Designing a nanobody against a Streptomyces winged helix protein

The target is a winged helix-turn-helix domain-containing protein from Streptomyces, possibly just one domain of it. The site spans helices and a connecting loop.

Target sequence: MAETPQKAFRPQILVALYQLGGAASKQATIRRIAELYGAKLSEEDWRPCMTRPEPRWQNLVAWERNDLVRDGLLERGSPRDTWTLTEAGEAEARRT

Starting nanobody sequence: EVQLVESGGGLVQAGGSLRLSCVASGIDLDDYLDAWYRQPPGNERDWVATIFGPIKVYADSVKGRFTVSRDNAKNTLYLQMNSLEPEDTATYYCWDDDDDIWGQGTLVTVSS

Co-folded model of the target and the binder:
């Protein structure tokens, strides 16, 4: 199976955070995504990239989080801090 | 201080089995992400298997032959290796995502 593109993780992040009460650590968010979607991800999604040992999909989630912040769906802050839905992000998560 | 210590490597004939252990100290292994890598002689480190909660995923080259598992009571990550082939010869490392740390490695040599 081909790799999951970065943008495909956008709804997964929003849904995971919504289910976690609107805010969660990066680790908790990634854990929730894995619980909801991880078994359906391909070997290529789970295979680490050349430069980092974590799964490729985990890196893509982190990059898409930055896009969500830029787009106003998550609150600003360090990606190592709590990831928090804005009101717009919460509304988008409910539509998903 | 946080450490991962691999053990269980050795010399084994093709078709044989080994069980590798990775004992964590200074941290608790939990239902978070841990992985096994291997570095064949003269080659780059390559991914073998990952465990993340109930999810276990494997590289195609080891699927069906290797099983990753974790015993949280013993704070230990395992790799059960069956039907070993000479191409499995490598130093095996465990990796913990939470602290981004590696063990020292344990050498597995599979003879013809």
């Amino acid at each position: 199976m081909a790799e999951t593109p970065q943008k495909a993780f956008r709804p997964q992040i929003l849904v995971a955070l919504y289910q976690l009460g609107g805010a969660a650590s990066k680790q908790a968010t990634i854990r929730r995504i894995a619980e909801l979607y991880g078994a359906k991800l391909s070997e290529e999604d789970w295979r680490p990239c050349m430069t980092r040992p974590e799964p490729r999909w985990q890196n893509l989630v982190a990059w898409e989080r930055n896009d969500l912040v830029r787009d106003g769906l998550l609150e600003r802050g360090s990606p190592r801090d709590t990831w928090t839905l804005t009101e717009a992000g919460e509304a988008e998560a409910r539509r998903t | 201080e946080v450490q991962l210590v691999e053990s269980g490597g050795g010399l084994v004939q093709a078709g044989g089995s080994l069980r590798l252990s990775c004992v964590a100290s200074g941290i608790d292994l939990d239902d978070y992400l841990d992985a096994w890598y291997r570095q064949p002689p003269g080659n780059e480190r390559d991914w073998v298997a990952t465990i993340f909660g109930p999810i276990k995923v494997y590289a195609d080259s080891v699927k069906g032959r290797f099983t990753v598992s974790r015993d949280n009571a013993k704070n230990t990550l395992y790799l059960q290796m069956n039907s070993l082939e000479p191409e499995d010869t490598a130093t095996y490392y465990c990796w913990d995502d939470d602290d981004d740390i590696w063990g020292q490695g344990t050498l597995v040599t599979v003879s013809s």

Numbering runs sequentially along each chain, without an antibody scheme. All structures and binding outcomes are computed, and no experiment supports them. Each step mutates the binder, starting from the best design so far, and only improvements are carried forward.

Assume F52Q is introduced in CDR2. Is binding predicted to drop?

Prediction: Yes, sharply. F52 rests against target I30, R31, A34 and W46, whereas the glutamine variant cannot be placed reliably. This largely nonpolar patch probably suits a hydrophobic ring better than an amide.

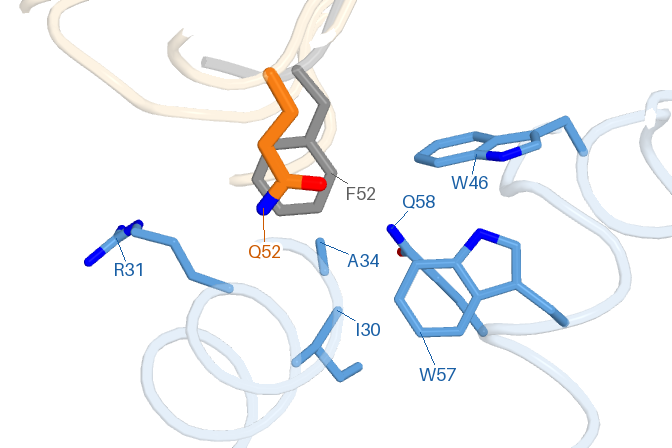
F52Q near target I30, R31, A34 and W46, with the old side chain gray, the new one orange and target residues blue. The close-ups each come from a single predicted structure, whose polar contacts are dashed; the description keeps to bonds found in a majority of the models.

Is complex formation favored or disfavored by Y32Q in CDR1?

Prediction: Neither. Y32 lies against target Q27, while glutamine only grazes target R31. A new salt bridge from binder D98 to that arginine may offset the loss.

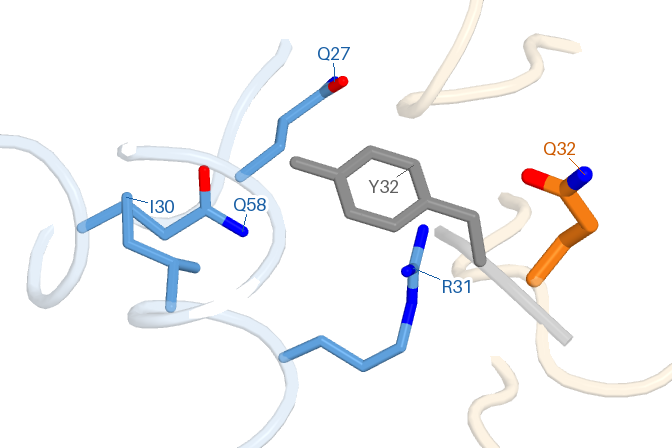
Y32Q beside target Q27 and R31.

Would L33I, in CDR1, make a stronger or a weaker candidate?

Prediction: Stronger, it seems, and the mutation is kept. Leucine touches target P55, while isoleucine reaches both P55 and W46. Branching nearer the backbone may fit this space better. Binder D60 also gains a salt bridge to target R47.

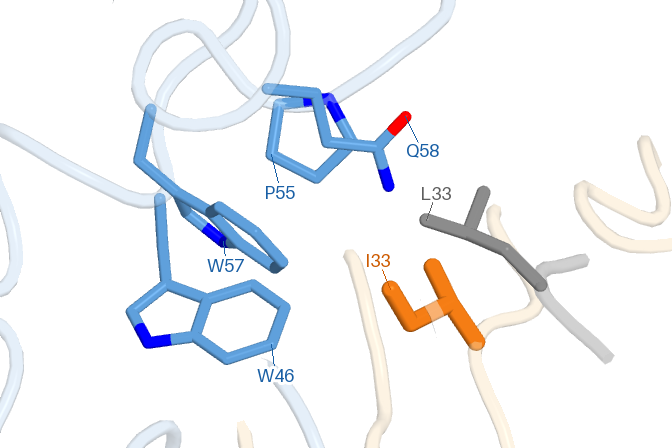
L33I beside target W46 and P55.

Is I33Y + F52L + V57M, spanning CDR1 and CDR2, predicted to strengthen or weaken binding?

Prediction: It is expected to weaken it greatly. Together, the old residues cover target A34, E43, W46 and P55; the variant has no dependable placement. Crowding by tyrosine is possible, but no single mutation can be blamed.

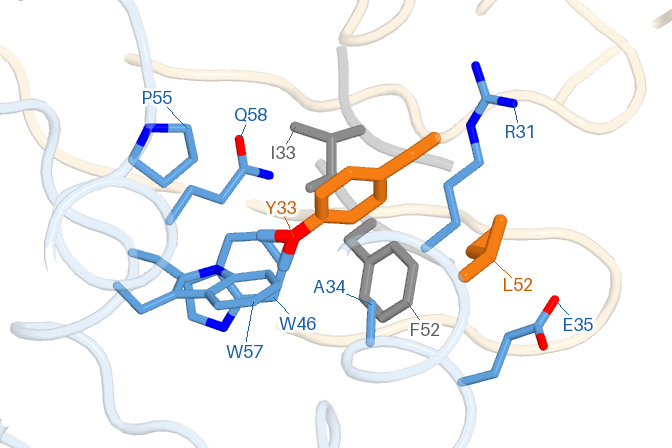
I33Y + F52L near target A34, W46 and P55.

How does the I33M variant bind compared with the best design so far?

Prediction: More weakly, as modelled. Methionine keeps isoleucine's contacts with target W46 and P55, but binder F52 leaves that tryptophan and binder D30 loses its salt bridge to target R31. The longer, flexible chain may unsettle its neighbors.

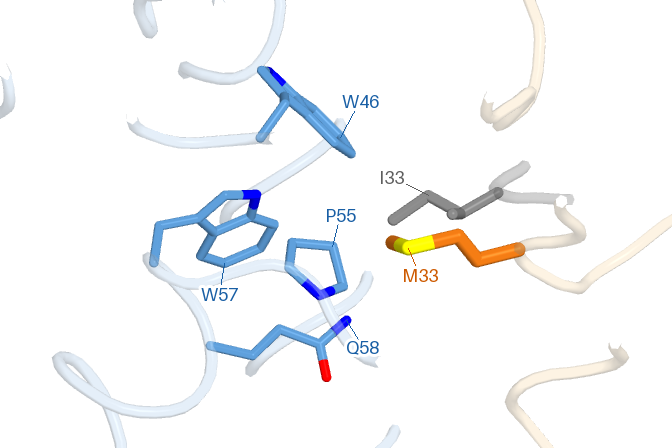
I33M beside target W46 and P55.

Assume F52L + I55F + D97N is introduced across CDR2 and CDR3. Is binding predicted to drop?

Prediction: No, it is predicted to rise, and all three mutations are kept. The binder shifts position. L52 retains phenylalanine's contacts with target A34 and W46 and adds W57. Where I55 touches target A39, F55 covers A34, G38 and W46. N97 keeps aspartate's hydrogen bond to target Q58 and adds one to Q27.

Fuller nonpolar packing and an amide that both donates and accepts hydrogen bonds could each help, but this step cannot separate them.

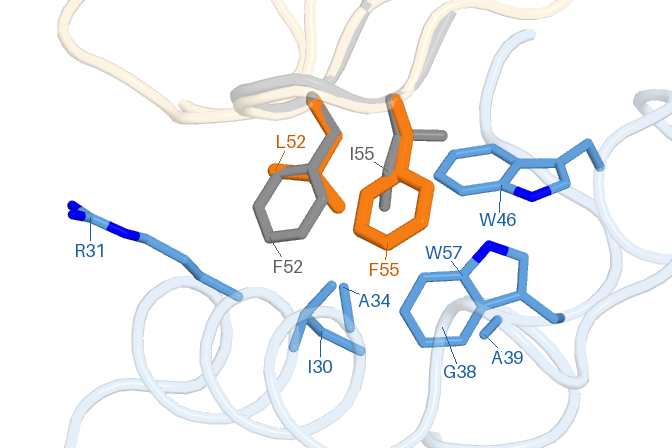
F52L + I55F near target A34, G38, W46 and W57, with the old binder laid onto the new pose.

Is complex formation favored or disfavored by K56T in CDR2?

Prediction: Disfavored. Neither residue makes lasting contact with the target, so the effect is probably indirect: binder L52 loses target W57, and binder F55 loses target W46.

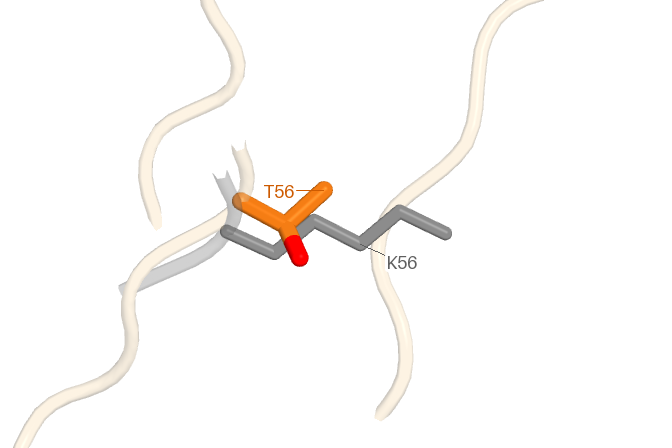
K56T, with no target residue close enough to draw.

Would L52V make a stronger or a weaker candidate?

Prediction: Much weaker, it seems. Leucine spans target A34, W46 and W57, but valine reaches only W46, and binder F55 also slips off target A34. Valine is hydrophobic but apparently too short to fill the space.

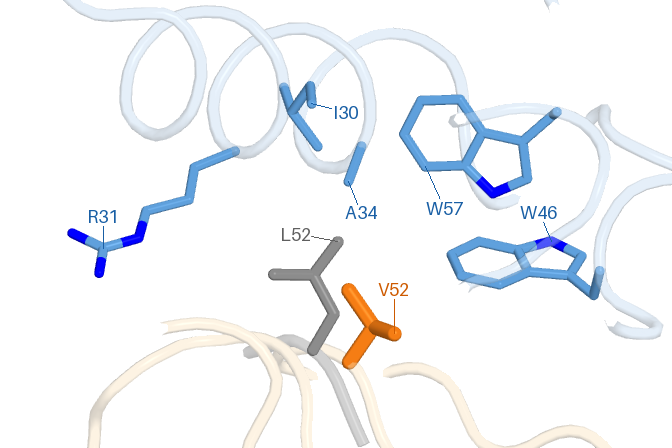
L52V near target A34, W46 and W57.

Is D31N, in CDR1, predicted to strengthen or weaken binding?

Prediction: It is expected to weaken it. Binder D31 forms a salt bridge with target R31, which asparagine merely brushes. The two side chains are similar in size, so the lost charge is the likely cause.

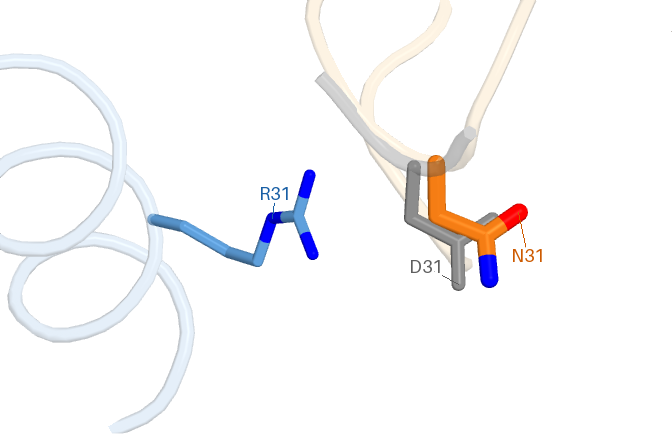
D31N beside target R31.

How does the CDR2 variant V57G bind compared with the best design so far?

Prediction: More weakly, as modelled. Valine sits against target W46, and glycine hardly reaches it. Removing the side chain probably leaves the tryptophan less well covered and may loosen the backbone.

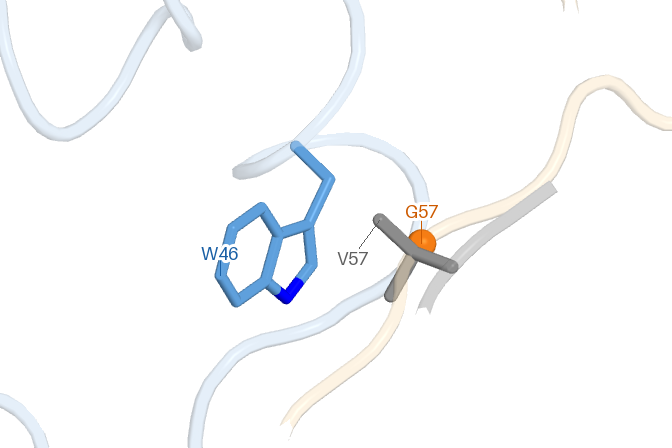
V57G beside target W46.

Assume L52Y is introduced. Is binding predicted to drop?

Prediction: Yes, steeply. Tyrosine still touches target A34 and W46 and adds hydrogen bonds to the backbone of A34 and E35, but gives up W57. Binder F55 also loses target A34. Since phenylalanine is accommodated in earlier designs, the trouble may lie in the extra hydroxyl or in fitting a ring alongside F55.

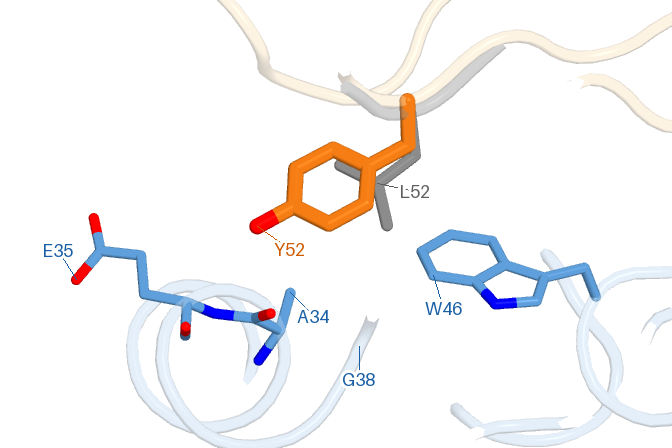
L52Y near target A34, E35 and W46, with the old binder laid onto the new pose.

Is complex formation favored or disfavored by I33T?

Prediction: Favored, and the mutation is kept. Threonine preserves isoleucine's contact with target P55 and also meets target Q58, forming a hydrogen bond. It seems to offer the same useful branching plus a hydroxyl suited to the nearby amide.

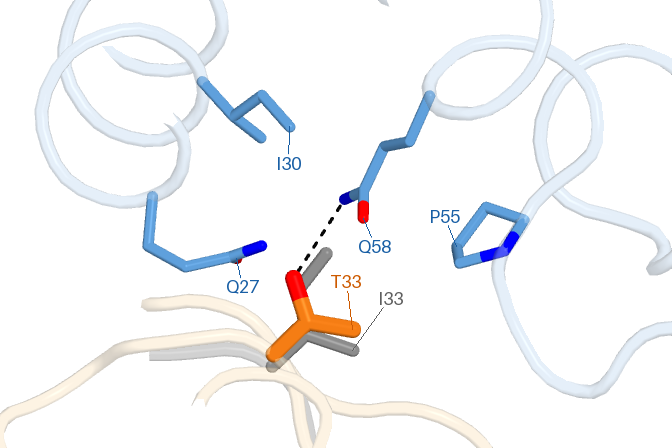
I33T beside target P55 and Q58.

Would G53L, in CDR2, make a stronger or a weaker candidate?

Prediction: Neither; it seems equivalent, so glycine stays. Neither residue engages the target consistently, and the few contact changes elsewhere appear to have little net effect.

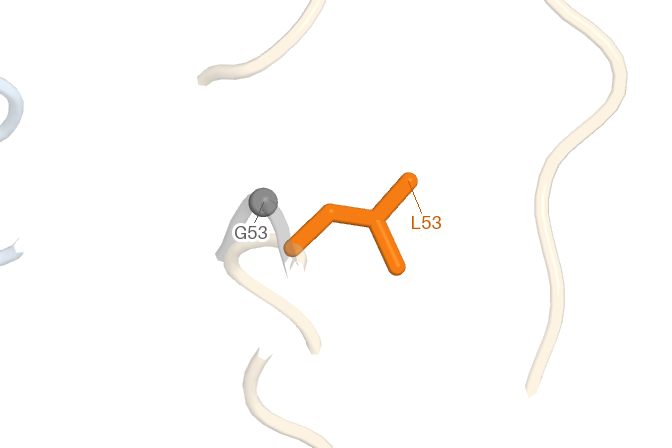
G53L, with no target residue near enough to show.

Is D31G + F55M + D98N, spanning all three CDRs, predicted to strengthen or weaken binding?

Prediction: It is expected to weaken it greatly. Binder position 31 only skims target R31, both before and after, and M55 keeps phenylalanine's contacts with target A34, G38 and W46. N98 loses aspartate's contact with target Q27, while binder Y32 and L52 come away from target R31. A looser CDR1 or the missing ring could contribute, but the contacts do not single out a cause.

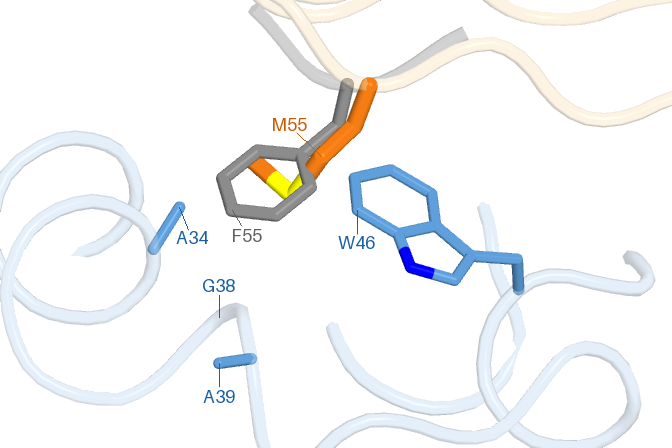
F55M near target A34, G38 and W46.

How does the Y32F variant bind compared with the best design so far?

Prediction: About equally, as modelled, so tyrosine stays. Both rings lie against target Q27 and R31, suggesting that the hydroxyl adds little.

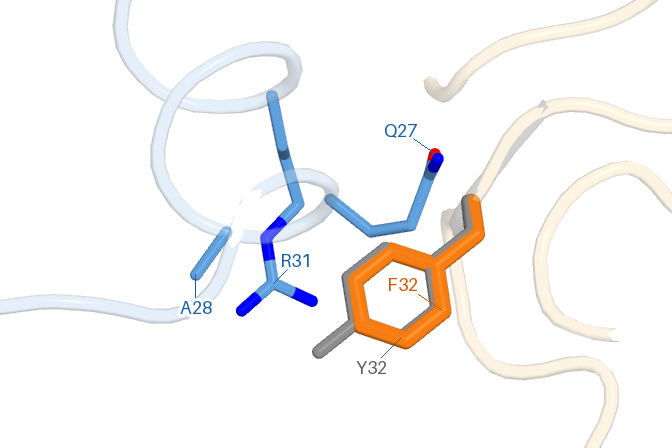
Y32F beside target Q27 and R31.

Assume D98N is introduced alone in CDR3. Is binding predicted to drop?

Prediction: No, it is predicted to stay level, and aspartate remains. Either residue touches target Q27, so the charge looks dispensable. The loss with D31G + F55M + D98N therefore probably comes from the other two mutations or from the combination.

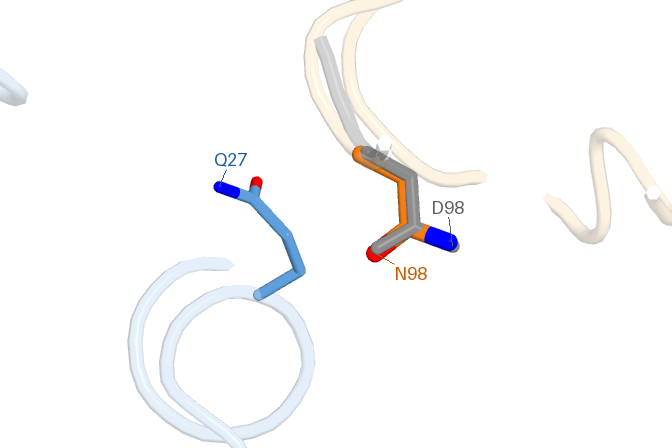
D98N beside target Q27.

Is complex formation favored or disfavored by F55S?

Prediction: Strongly disfavored. Phenylalanine covers target A34, G38 and W46, while serine keeps only W46. Alanine and glycine leave an open stretch of helix where a broad ring can lie, and a small polar side chain probably cannot cover it.

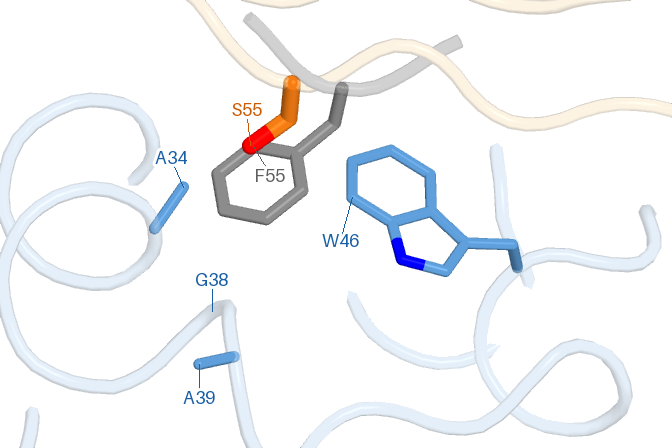
F55S near target A34, G38 and W46.

The best design overall comes from the I33T step and carries L33T + F52L + I55F + D97N relative to the start. It is predicted to bind far better than the starting nanobody, and its interface is modelled with confidence.

Final sequence: EVQLVESGGGLVQAGGSLRLSCVASGIDLDDYTDAWYRQPPGNERDWVATILGPFKVYADSVKGRFTVSRDNAKNTLYLQMNSLEPEDTATYYCWDNDDDIWGQGTLVTVSS

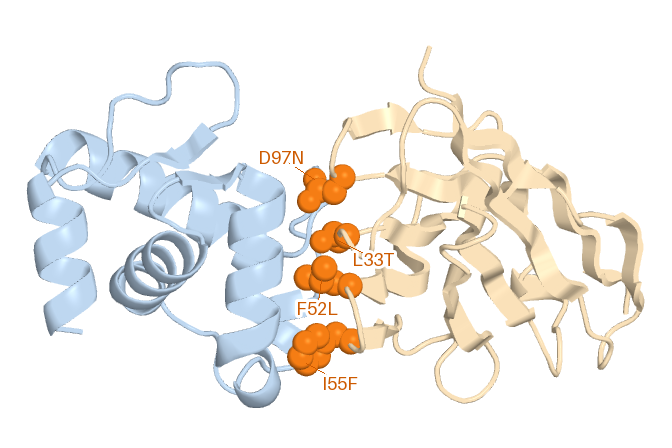
The final complex, with the target pale blue, the binder pale orange and side chains that differ from the start as orange spheres.

The predictions favor a hydrophobic CDR2 gathered around target W46: leucine at binder position 52 to reach target A34 and W57, phenylalanine at 55 to cover target A34 and G38, and valine at 57. Beside this core, they favor a small, branched threonine at 33, hydrogen bonded to target Q58. Binder N97 bonds to target Q27 and Q58, though its own contribution is never isolated.

Around the edge, binder Y37, W95 and W102 meet target P53, while binder D60 and K63 pair with target R47 and E43, respectively; these positions are untested. Binder positions 32, 53 and 98 tolerate the single mutations tried, whereas D31 and K56 are better left alone. The predictions argue against methionine at 33, glycine at 57 and, most strongly, glutamine, valine or tyrosine at 52 and serine at 55.